A single phenylalanine, the only aromatic residue in the site, lies on an exposed strand beside a largely hydrophobic helix. It belongs to the target, a late embryogenesis abundant protein LEA-2 subgroup domain-containing protein from Moniliophthora roreri.

Target sequence: MFFRFSPVLFGLFAVNVLASPAPVEERQALDLTGLVQRVDIFVTQKSNDQNLVDVQVTATNPTSEELSLESISTTAVRKNTETVVYFELTHDFVPPLVVPALGEQQSEKIVDVLLTRGILGTVELVELGTLDLKNTSVVVSVGGESVAVNVPDQGNVGAV

Starting 63-residue minibinder: NEEEERALRRFRELVAEWRRAGPPPYDRAGEANPNATIYFEDLPPEEELERRIEERIRRLRAQ

Co-folded model of the target and the binder:
Amino acid sequence: MFFRFSPVLFGLFAVNVLASPAPVEERQALDLTGLVQRVDIFVTQKSNDQNLVDVQVTATNPTSEELSLESISTTAVRKNTETVVYFELTHDFVPPLVVPALGEQQSEKIVDVLLTRGILGTVELVELGTLDLKNTSVVVSVGGESVAVNVPDQGNVGAV
Amino acid sequence: NEEEERALRRFRELVAEWRRAGPPPYDRAGEANPNATIYFEDLPPEEELERRIEERIRRLRAQ
């Protein structure tokens, strides 16, 4: 029954008290390369009428500690070109998206994400089935301490 | 604009292909395993979708 075991490690109580959330950028010790493994894009009638899609991201935690993903900002672009933007995503996870150590977790649907190229972007995404993520920044919590992390650009999101 | 009109027609074709056969079974982004999965949801039946797309094309031509 409890195969999804996620122990909370609070051995760093003193760090929680001393670690104010305000100076988060100074603590980019985490390497979250490949954090976003998969993007699921839901094309609906809103996509045709309003250029809106719904999106789910699947986060993969490469570390041996549980991550709580608090926010993400990223730009989805055409593979191997940086000038064709499909969408820009900024989302706060409330509650945070908990990603098990060395595991993965799919987010809930992030609704009403604008496709900046409208129907042109929709068709291209359906035909290519891939995108690159650029300018990705996240705020994650590890052991109760929030850290802002810049994630290296990812090509072919989901490629290993 | 002609590019948008072509995209609307292609979109109808893609929805029809998806309804018939599901997602492409192979060769996404040059690989067998997709890294971005596209889903079609809450779309009208094919006949109504075609009508809505033709109406959009008509409006584009009138601009």
């Amino acid at each position: 029954m409890f195969f999804r075991f996620s122990p909370v490690l609070f051995g760093l109580f003193a760090v929680n008290v001393l670690a104010s959330p305000a100076p988060v950028e100074e603590r980019q010790a985490l390497d979250l390369t490949g954090l976003v493994q998969r993007v699921d894009i839901f094309v609906t009638q809103k996509s045709n009428d309003q250029n809106l899609v719904d999106v789910q991201v699947t986060a993969t935690n490469p570390t041996s500690e549980e991550l709580s993903l608090e926010s993400i900002s990223t730009t989805a672009v055409r593979k191997n070109t940086e000038t064709v933007v499909y969408f820009e995503l900024t989302h706060d996870f409330v509650p945070p998206l908990v990603v098990p150590a060395l595991g993965e977790q799919q987010s809930e649907k992030i609704v009403d994400v604008l496709l900046t190229r409208g129907i042109l972007g929709t068709v291209e995404l359906v035909e290519l089935g891939t995108l690159d993520l650029k300018n990705t920044s996240v705020v994650v919590s590890v052991g109760g301490e929030s850290v802002a992390v810049n994630v290296p650009d990812q090509g072919n999101v989901g490629a290993v | 604009n002609e590019e948008e009109e072509r995209a609307l027609r292609r979109f109808r074709e893609l929805v029809a292909e998806w309804r018939r056969a599901g997602p492409p079974p192979y060769d996404r982004a040059g690989e067998a395993n997709p890294n971005a999965t596209i889903y079609f949801e809450d779309l009208p039946p094919e006949e109504e979708l075609e009508r809505r797309i033709e109406e959009r094309i008509r409006r584009l031509r009138a601009q």

The binder pairs its own strand with target residues 39 to 43 and rests its first helix against target Ile119 to Glu127. All structures are predicted, and every effect on binding is computed from them, not measured. Mutations are always in the binder, and the parent sequence is the best design at that point.

## Tyr39Phe and Pro44Ala

Tyr39 lies against target Asp40 and Phe42, while Pro44 grazes target Gln45. Carrying Tyr39Phe and Pro44Ala, the binder is predicted to outperform the starting design, and it becomes the parent sequence. Phe39 keeps the same contacts, the Ala44 backbone hydrogen-bonds to Gln45, and binder Arg52 gains a salt bridge to target Asp49. Removing proline frees a backbone amide, which may help, though neither mutation is tested alone.

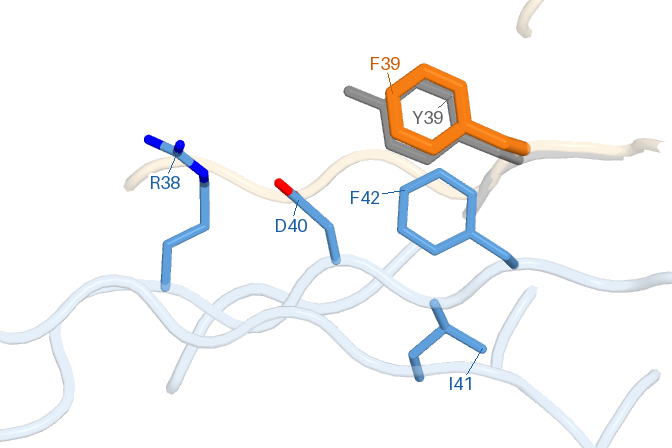
Tyr39Phe, with the old side chain gray, the new one orange, and target Arg38, Asp40, Ile41 and Phe42 blue. Dashes in these pictures mark polar contacts in a single prediction; some don't hold up in repeat predictions, and the text doesn't count them.

## Arg10Ile and Arg52Asn

Arg10 contacts target Val123 and forms a salt bridge with Glu127; Arg52 does likewise with target Gln45 and Asp49. Introducing Arg10Ile and Arg52Asn brings a large decline in predicted binding. The mutant has no reliable placement on the target, perhaps because neither replacement can sustain a salt bridge.

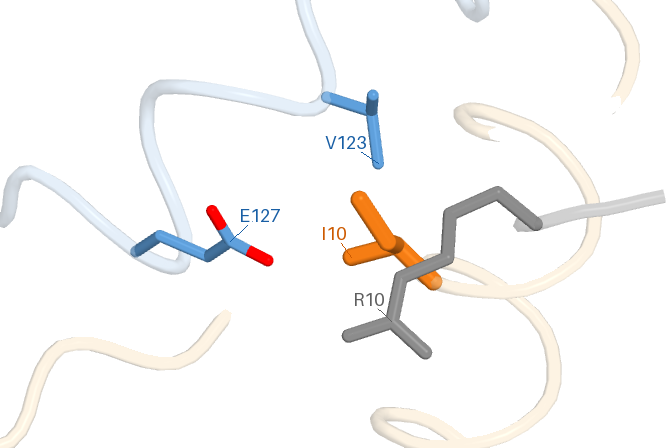
Arg10Ile beside target Val123 and Glu127.

## Leu8Phe, Arg10Val and Asn33Asp

Leu8 rests on target Ile119, Arg10 pairs with target Glu127, and Asn33 skims target Gly129 and residues 158 to 160. After Leu8Phe, Arg10Val and Asn33Asp, the binder is expected to hold on far more loosely than the parent sequence. Its position becomes uncertain. Losing Arg10 is again a possible cause, although the larger ring or added negative charge could contribute.

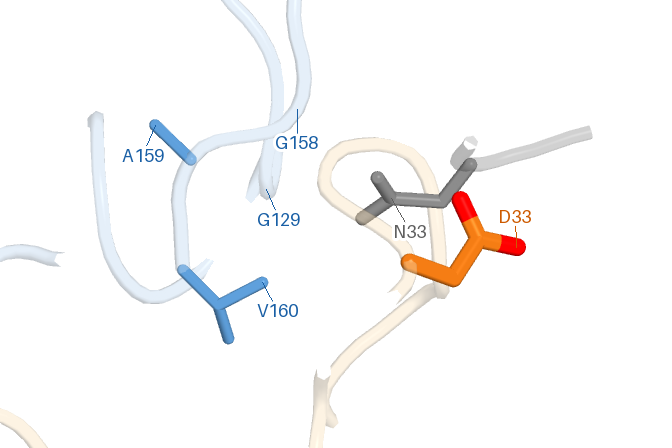
Asn33Asp, overlaid on the parent pose, near target Gly129, Gly158, Ala159 and Val160.

## Pro34Tyr and Ile38Met

Pro34 brushes target Asn156, and Ile38 sits against target Ile41 and Val126. After Pro34Tyr and Ile38Met, the modelled interface is plausibly much less stable. No dependable binding mode emerges. Proline restrains the loop and β-branched isoleucine favors a strand, so either replacement may loosen the segment that pairs with the target.

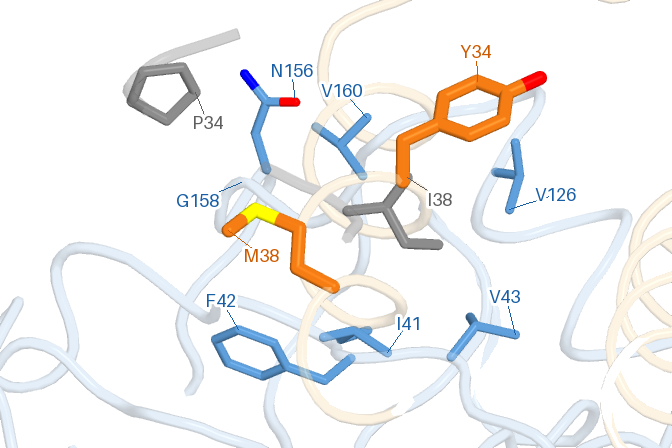
Ile38Met and Pro34Tyr, overlaid on the parent pose, with target Ile41, Val43, Val126 and Asn156.

## Ala36Arg, Phe39Tyr and Ala44Val

Ala36 lightly touches target Val39, Asp40 and Gly129, Phe39 covers target Asp40 and Phe42, and Ala44 bonds to target Gln45. Ala36Arg, Phe39Tyr and Ala44Val likely leave predicted binding neither tighter nor looser, so the parent sequence stays. Arg36 hydrogen-bonds to the target's Val126 backbone, Tyr39 to its Arg38 and Asp40, and Val44 adds packing on Gln45. The new polar bonds may only repay the cost of displacing water.

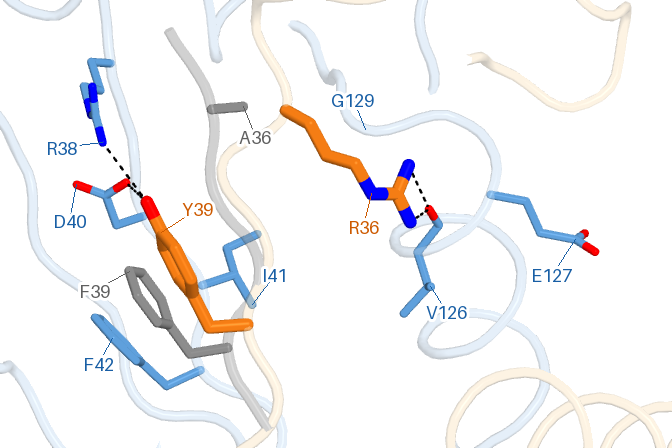
Phe39Tyr and Ala36Arg among target Arg38, Asp40, Phe42, Val126 and Gly129.

## Arg10Tyr and Arg28Asn

Both arginines contact target Glu127, with Arg10 supplying the salt bridge and also touching Val123. The Arg10Tyr and Arg28Asn form is predicted to perform far worse than the parent sequence. It cannot be placed with confidence. Isoleucine, valine and tyrosine at position 10 now share this result, suggesting that the positive charge matters, though each comes with other mutations.

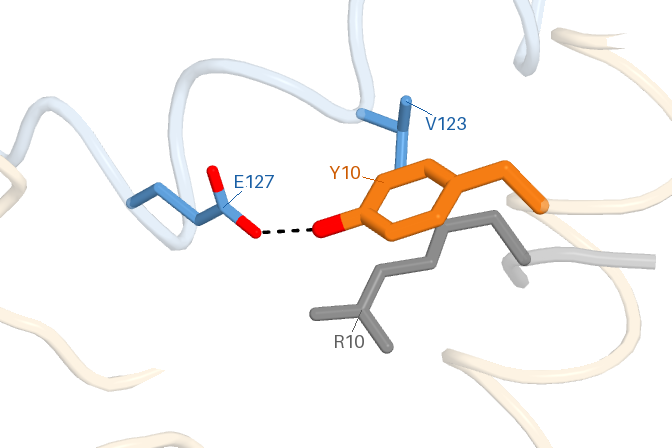
Arg10Tyr next to target Val123 and Glu127.

## Arg12Leu and Ala36Val

Arg12 has no lasting contact with the target, and Ala36 only skims its Val39, Asp40 and Gly129. With Arg12Leu and Ala36Val, the binder outperforms the parent sequence by a wide computed margin and replaces it.

The pose shifts. Val36 nestles among target Ile41, Leu125, Gly129, Thr130 and Leu131, with a backbone hydrogen bond to Gly129. The preceding loop gains contacts too: binder Ala32 and Asn33 hydrogen-bond to target Gln154 and Asp132, respectively, and binder Pro34 meets target Val36. Binder Ala7 leaves target Ile119. Since Leu12 makes no steady contact, valine filling a hydrophobic recess is the likelier explanation, although the pair is not separated.

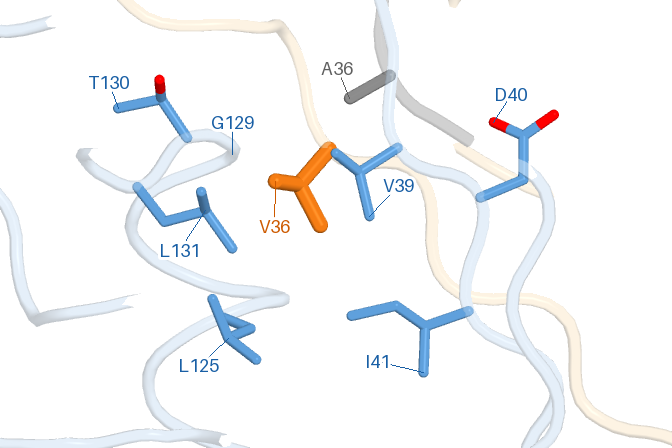
Ala36Val surrounded by target Ile41, Leu125, Gly129, Thr130 and Leu131.

## Leu8Tyr and Glu31Phe

Leu8 touches target Ile119, while Glu31 has no steady partner. Introducing Leu8Tyr and Glu31Phe gives a decline in predicted binding. Tyr8 still meets Ile119, Phe31 just reaches target Gln37, and binder Ala7 regains Ile119. However, the loop loses its contacts with target Gln154, Asp132 and Val36, so the aromatic rings may displace it while offering little in return.

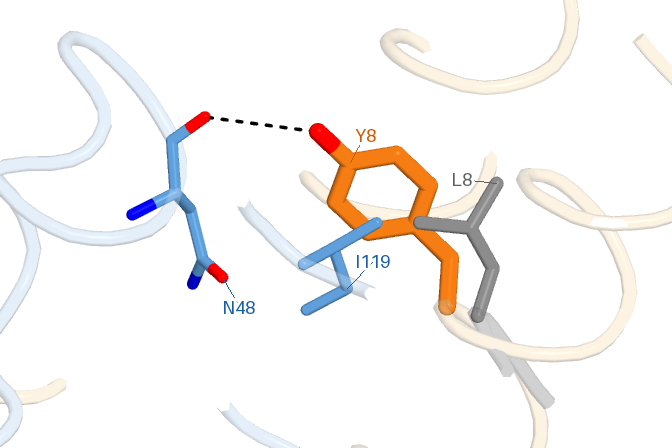
Leu8Tyr near target Asn48 and Ile119.

## Thr37Tyr and Ile38Tyr

Thr37 pairs through its backbone with target Val39 and Ile41, and Ile38 lies against target Ile41, Leu125 and Val126. After Thr37Tyr and Ile38Tyr, the binder is modelled as holding on far more loosely. No trustworthy pose remains. Two bulky rings replace compact β-branched side chains, and may crowd the target enough to prevent strand pairing.

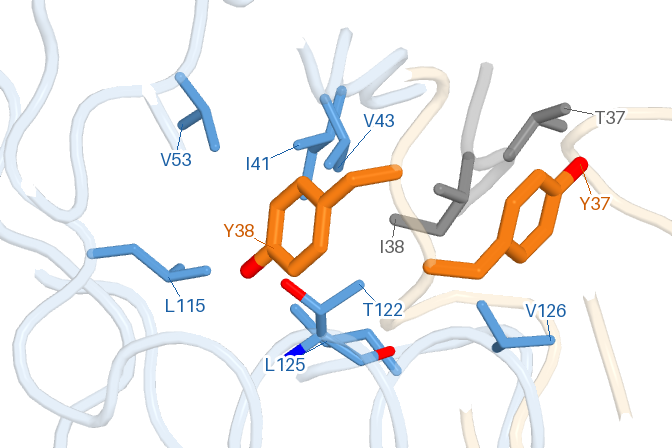
Ile38Tyr and Thr37Tyr, overlaid on the parent pose, with target Ile41, Val43, Thr122, Leu125 and Val126.

## Asn1Gln, Glu31Arg and Glu47Asp

None of the original residues contacts the target consistently. After Asn1Gln, Glu31Arg and Glu47Asp, the predicted interface is plausibly far less stable. The replacements find no steady partners either, yet the loop lets go of target Gln154, Asp132 and Val36. The contacts do not reveal which mutation is responsible.

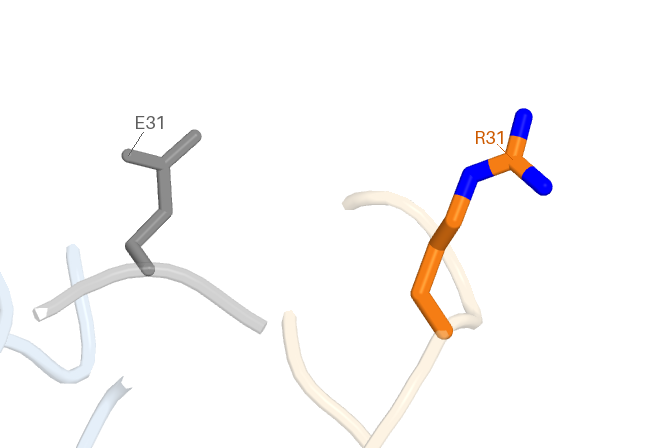
Glu31Arg, with the parent binder overlaid on the new pose and no target residue close enough to draw.

## Ala32Pro and Phe39Tyr

The Ala32 backbone bonds to target Gln154, and Phe39 rests on target Asp40 and Phe42. Ala32Pro and Phe39Tyr likely make a looser binder, according to the prediction. Both positions retain their contacts, but binder Ile38 loses target Leu125. A stiffer loop may seat the strand less well, though the contacts offer little explanation.

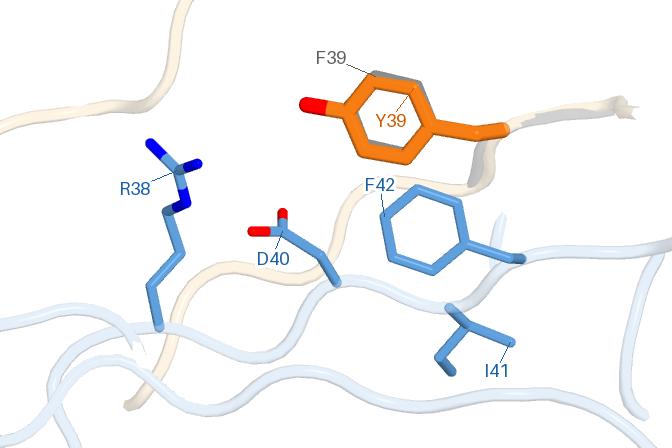
Phe39Tyr beside target Arg38, Asp40, Ile41 and Phe42.

## Val36Gly and Asp42Gly

Val36 occupies the recess by target Leu125 and Leu131, while Asp42 grazes target Gln45. The Val36Gly and Asp42Gly form performs far worse than the parent sequence in the prediction. Gly42 still grazes Gln45, but Gly36 now pairs with the backbone of target Gly158 and Val160, and the loop's contacts with target Gln154, Asp132 and Val36 disappear. Glycine probably leaves the recess empty and the strand too flexible.

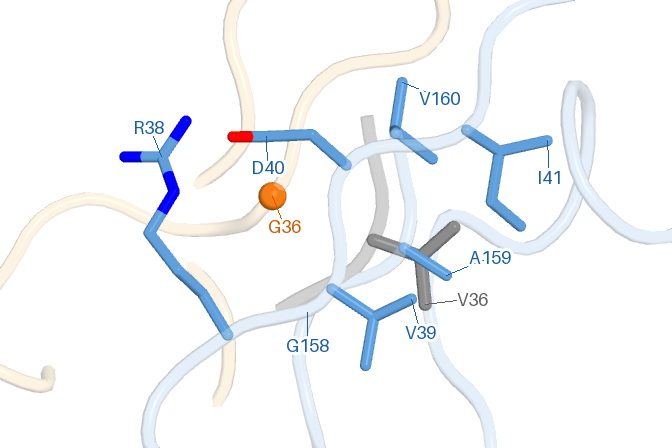
Val36Gly with target Val39, Ile41, Gly158 and Val160.

## Arg28Pro, Glu31Arg and Ala32Gly

In this parent sequence, Arg28 and Glu31 lack steady target contacts, and Ala32 bonds to target Gln154. Carrying Arg28Pro, Glu31Arg and Ala32Gly, the binder is predicted to outperform its parent, and all three mutations are carried forward.

Pro28 stays clear of the target, Arg31 settles on target Gly129, and Gly32 brushes target Thr130. The bonds to Gln154 and Asp132 go, as does packing of binder Pro34 on target Leu131 and binder Ile38 on target Leu125. Because Glu31Arg earlier accompanied a large decline, any benefit presumably depends on context, perhaps a loop reshaped by proline and glycine.

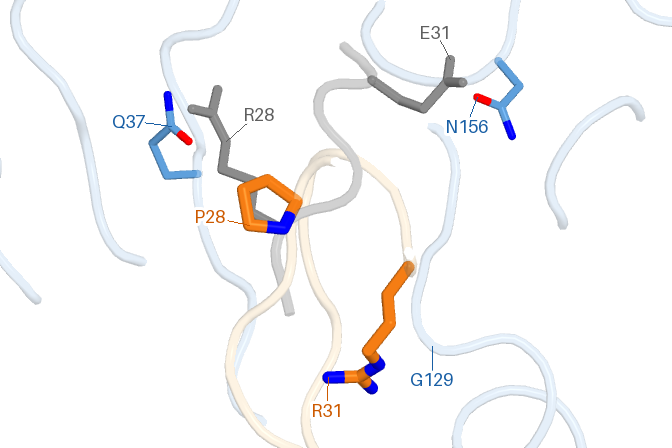
Arg28Pro and Glu31Arg near target Gln37, Gly129 and Asn156.

## Asn35Asp, Leu43Tyr and Leu49Tyr

Asn35 pairs through its backbone with target Gln37 and Val39, Leu43 touches target Thr44, and Leu49 skims target Gln45 and Asn48. Introducing Asn35Asp, Leu43Tyr and Leu49Tyr produces a steep decline in predicted binding. Asp35 keeps the pairing, Tyr43 adds target Val43, and Tyr49 skims only Gln45. The loop regains Gln154 and Asp132, but binder Phe11, Ile38 and Phe40 lose target Asn48, Val43 and Thr122, respectively. This central packing seems to matter more than the loop's hydrogen bonds.

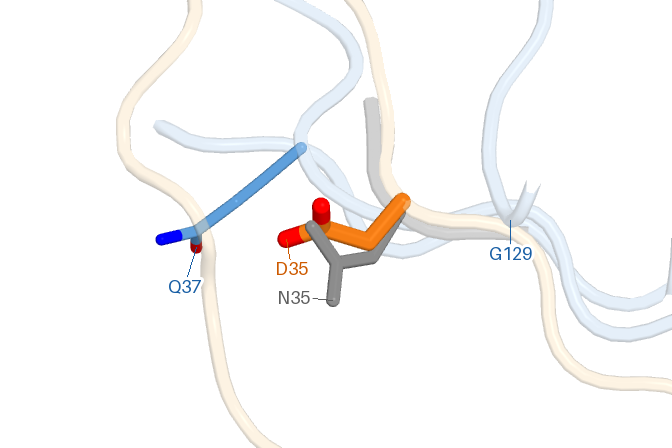
Asn35Asp beside target Gln37 and Gly129.

## Ala7Arg and Val36Ile

Ala7 touches target Leu120, and Val36 fits against target Leu125 and Gly129 to Leu131. After Ala7Arg and Val36Ile, the binder is expected to grip far more loosely. Arg7 forms a salt bridge with target Glu124 but approaches the like-charged target Arg117. Ile36 reaches target Val157 while giving up Leu125 and Gly129. Binder Arg6 takes over target Glu127 from Arg10, and binder Phe11 loses target Asn48 and Thr122. Either larger side chain could be pushing the binder out of place.

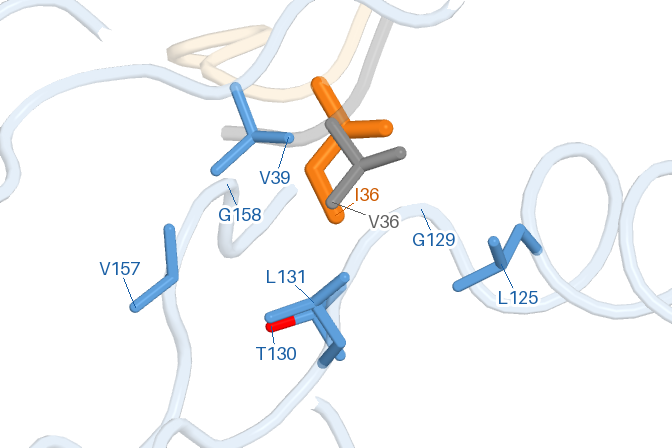
Val36Ile among target Leu125, Gly129, Thr130, Leu131 and Val157.

## Arg31Glu, Val36Ala and Phe39Tyr

Arg31 lies on target Gly129, Val36 reaches target Leu125, and Phe39 covers target Asp40 and Phe42. After Arg31Glu, Val36Ala and Phe39Tyr, the computed interface is plausibly much less stable. Glu31 has no steady contact, Ala36 keeps its bond to Gly129 but misses Leu125, and Tyr39 hydrogen-bonds to target Arg38. Binder Pro34 slides from target Val36, Arg38 and Val39 toward Leu131 and Gln154. An underfilled recess would fit the earlier results, though all three reversions may contribute.

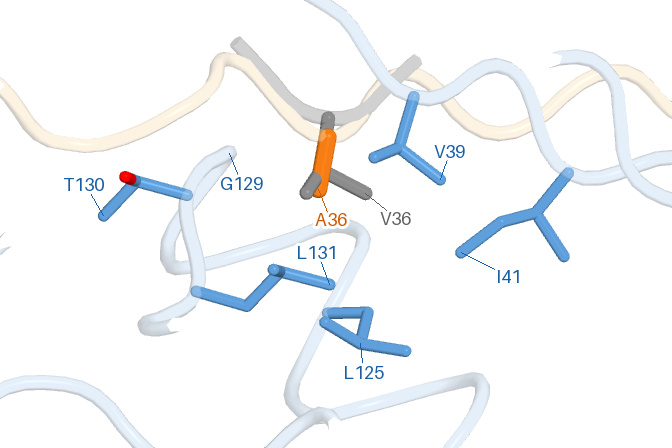
Val36Ala with target Ile41, Leu125, Gly129, Thr130 and Leu131.

## Phe39Leu and Leu49Ile

Phe39 rests on target Asp40 and Phe42, and Leu49 lightly touches target Gln45 and Asn48. Phe39Leu and Leu49Ile likely make a far looser binder in the model. Leu39 keeps the same partners, whereas Ile49 has no steady contact. Binder Phe11 loses target Asn48, and binder Pro34 loses target Arg38 and Val39. Leucine may cover Phe42 less well than a ring does, or Ile49 may disturb the second helix.

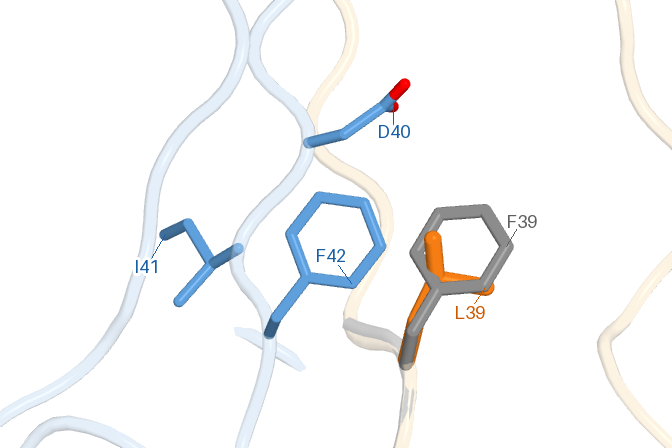
Phe39Leu against target Asp40, Ile41 and Phe42.

## What the target asks of a binder

The best design carries Arg12Leu, Arg28Pro, Glu31Arg, Ala32Gly, Ala36Val, Tyr39Phe and Pro44Ala. Its interface is confidently modelled, and its predicted binding is far better than that of the starting design.

Final sequence: NEEEERALRRFLELVAEWRRAGPPPYDPAGRGNPNVTIFFEDLAPEEELERRIEERIRRLRAQ

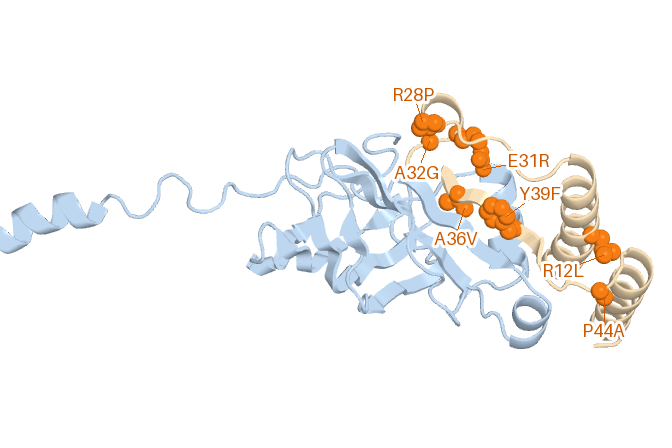
The final complex, with the target pale blue, the binder pale orange, and side chains that differ from the start as orange spheres.

The predictions favor a binder strand, residues 35 to 41, paired with target Gln37 to Val43. They prefer valine at binder position 36, against target Leu125 and Leu131, isoleucine at 38 against target Ile41 and Val126, and an aromatic ring, preferably phenylalanine, at 39 over target Phe42. Binder Pro34 and Phe40 add flanking packing, and binder Glu41 pairs with target Lys109. Along the target helix, the favored arrangement has binder Ala7, Leu8, Phe11 and Leu14 covering Ile119 to Val126, with binder Arg10 meeting Glu127.

Because mutations always come in groups, these preferences are inferences. The predictions argue against removing Arg10, shrinking Val36 or enlarging it to isoleucine, adding bulk at binder positions 7, 8, 37 and 38, and trading central hydrophobic packing for peripheral hydrogen bonds.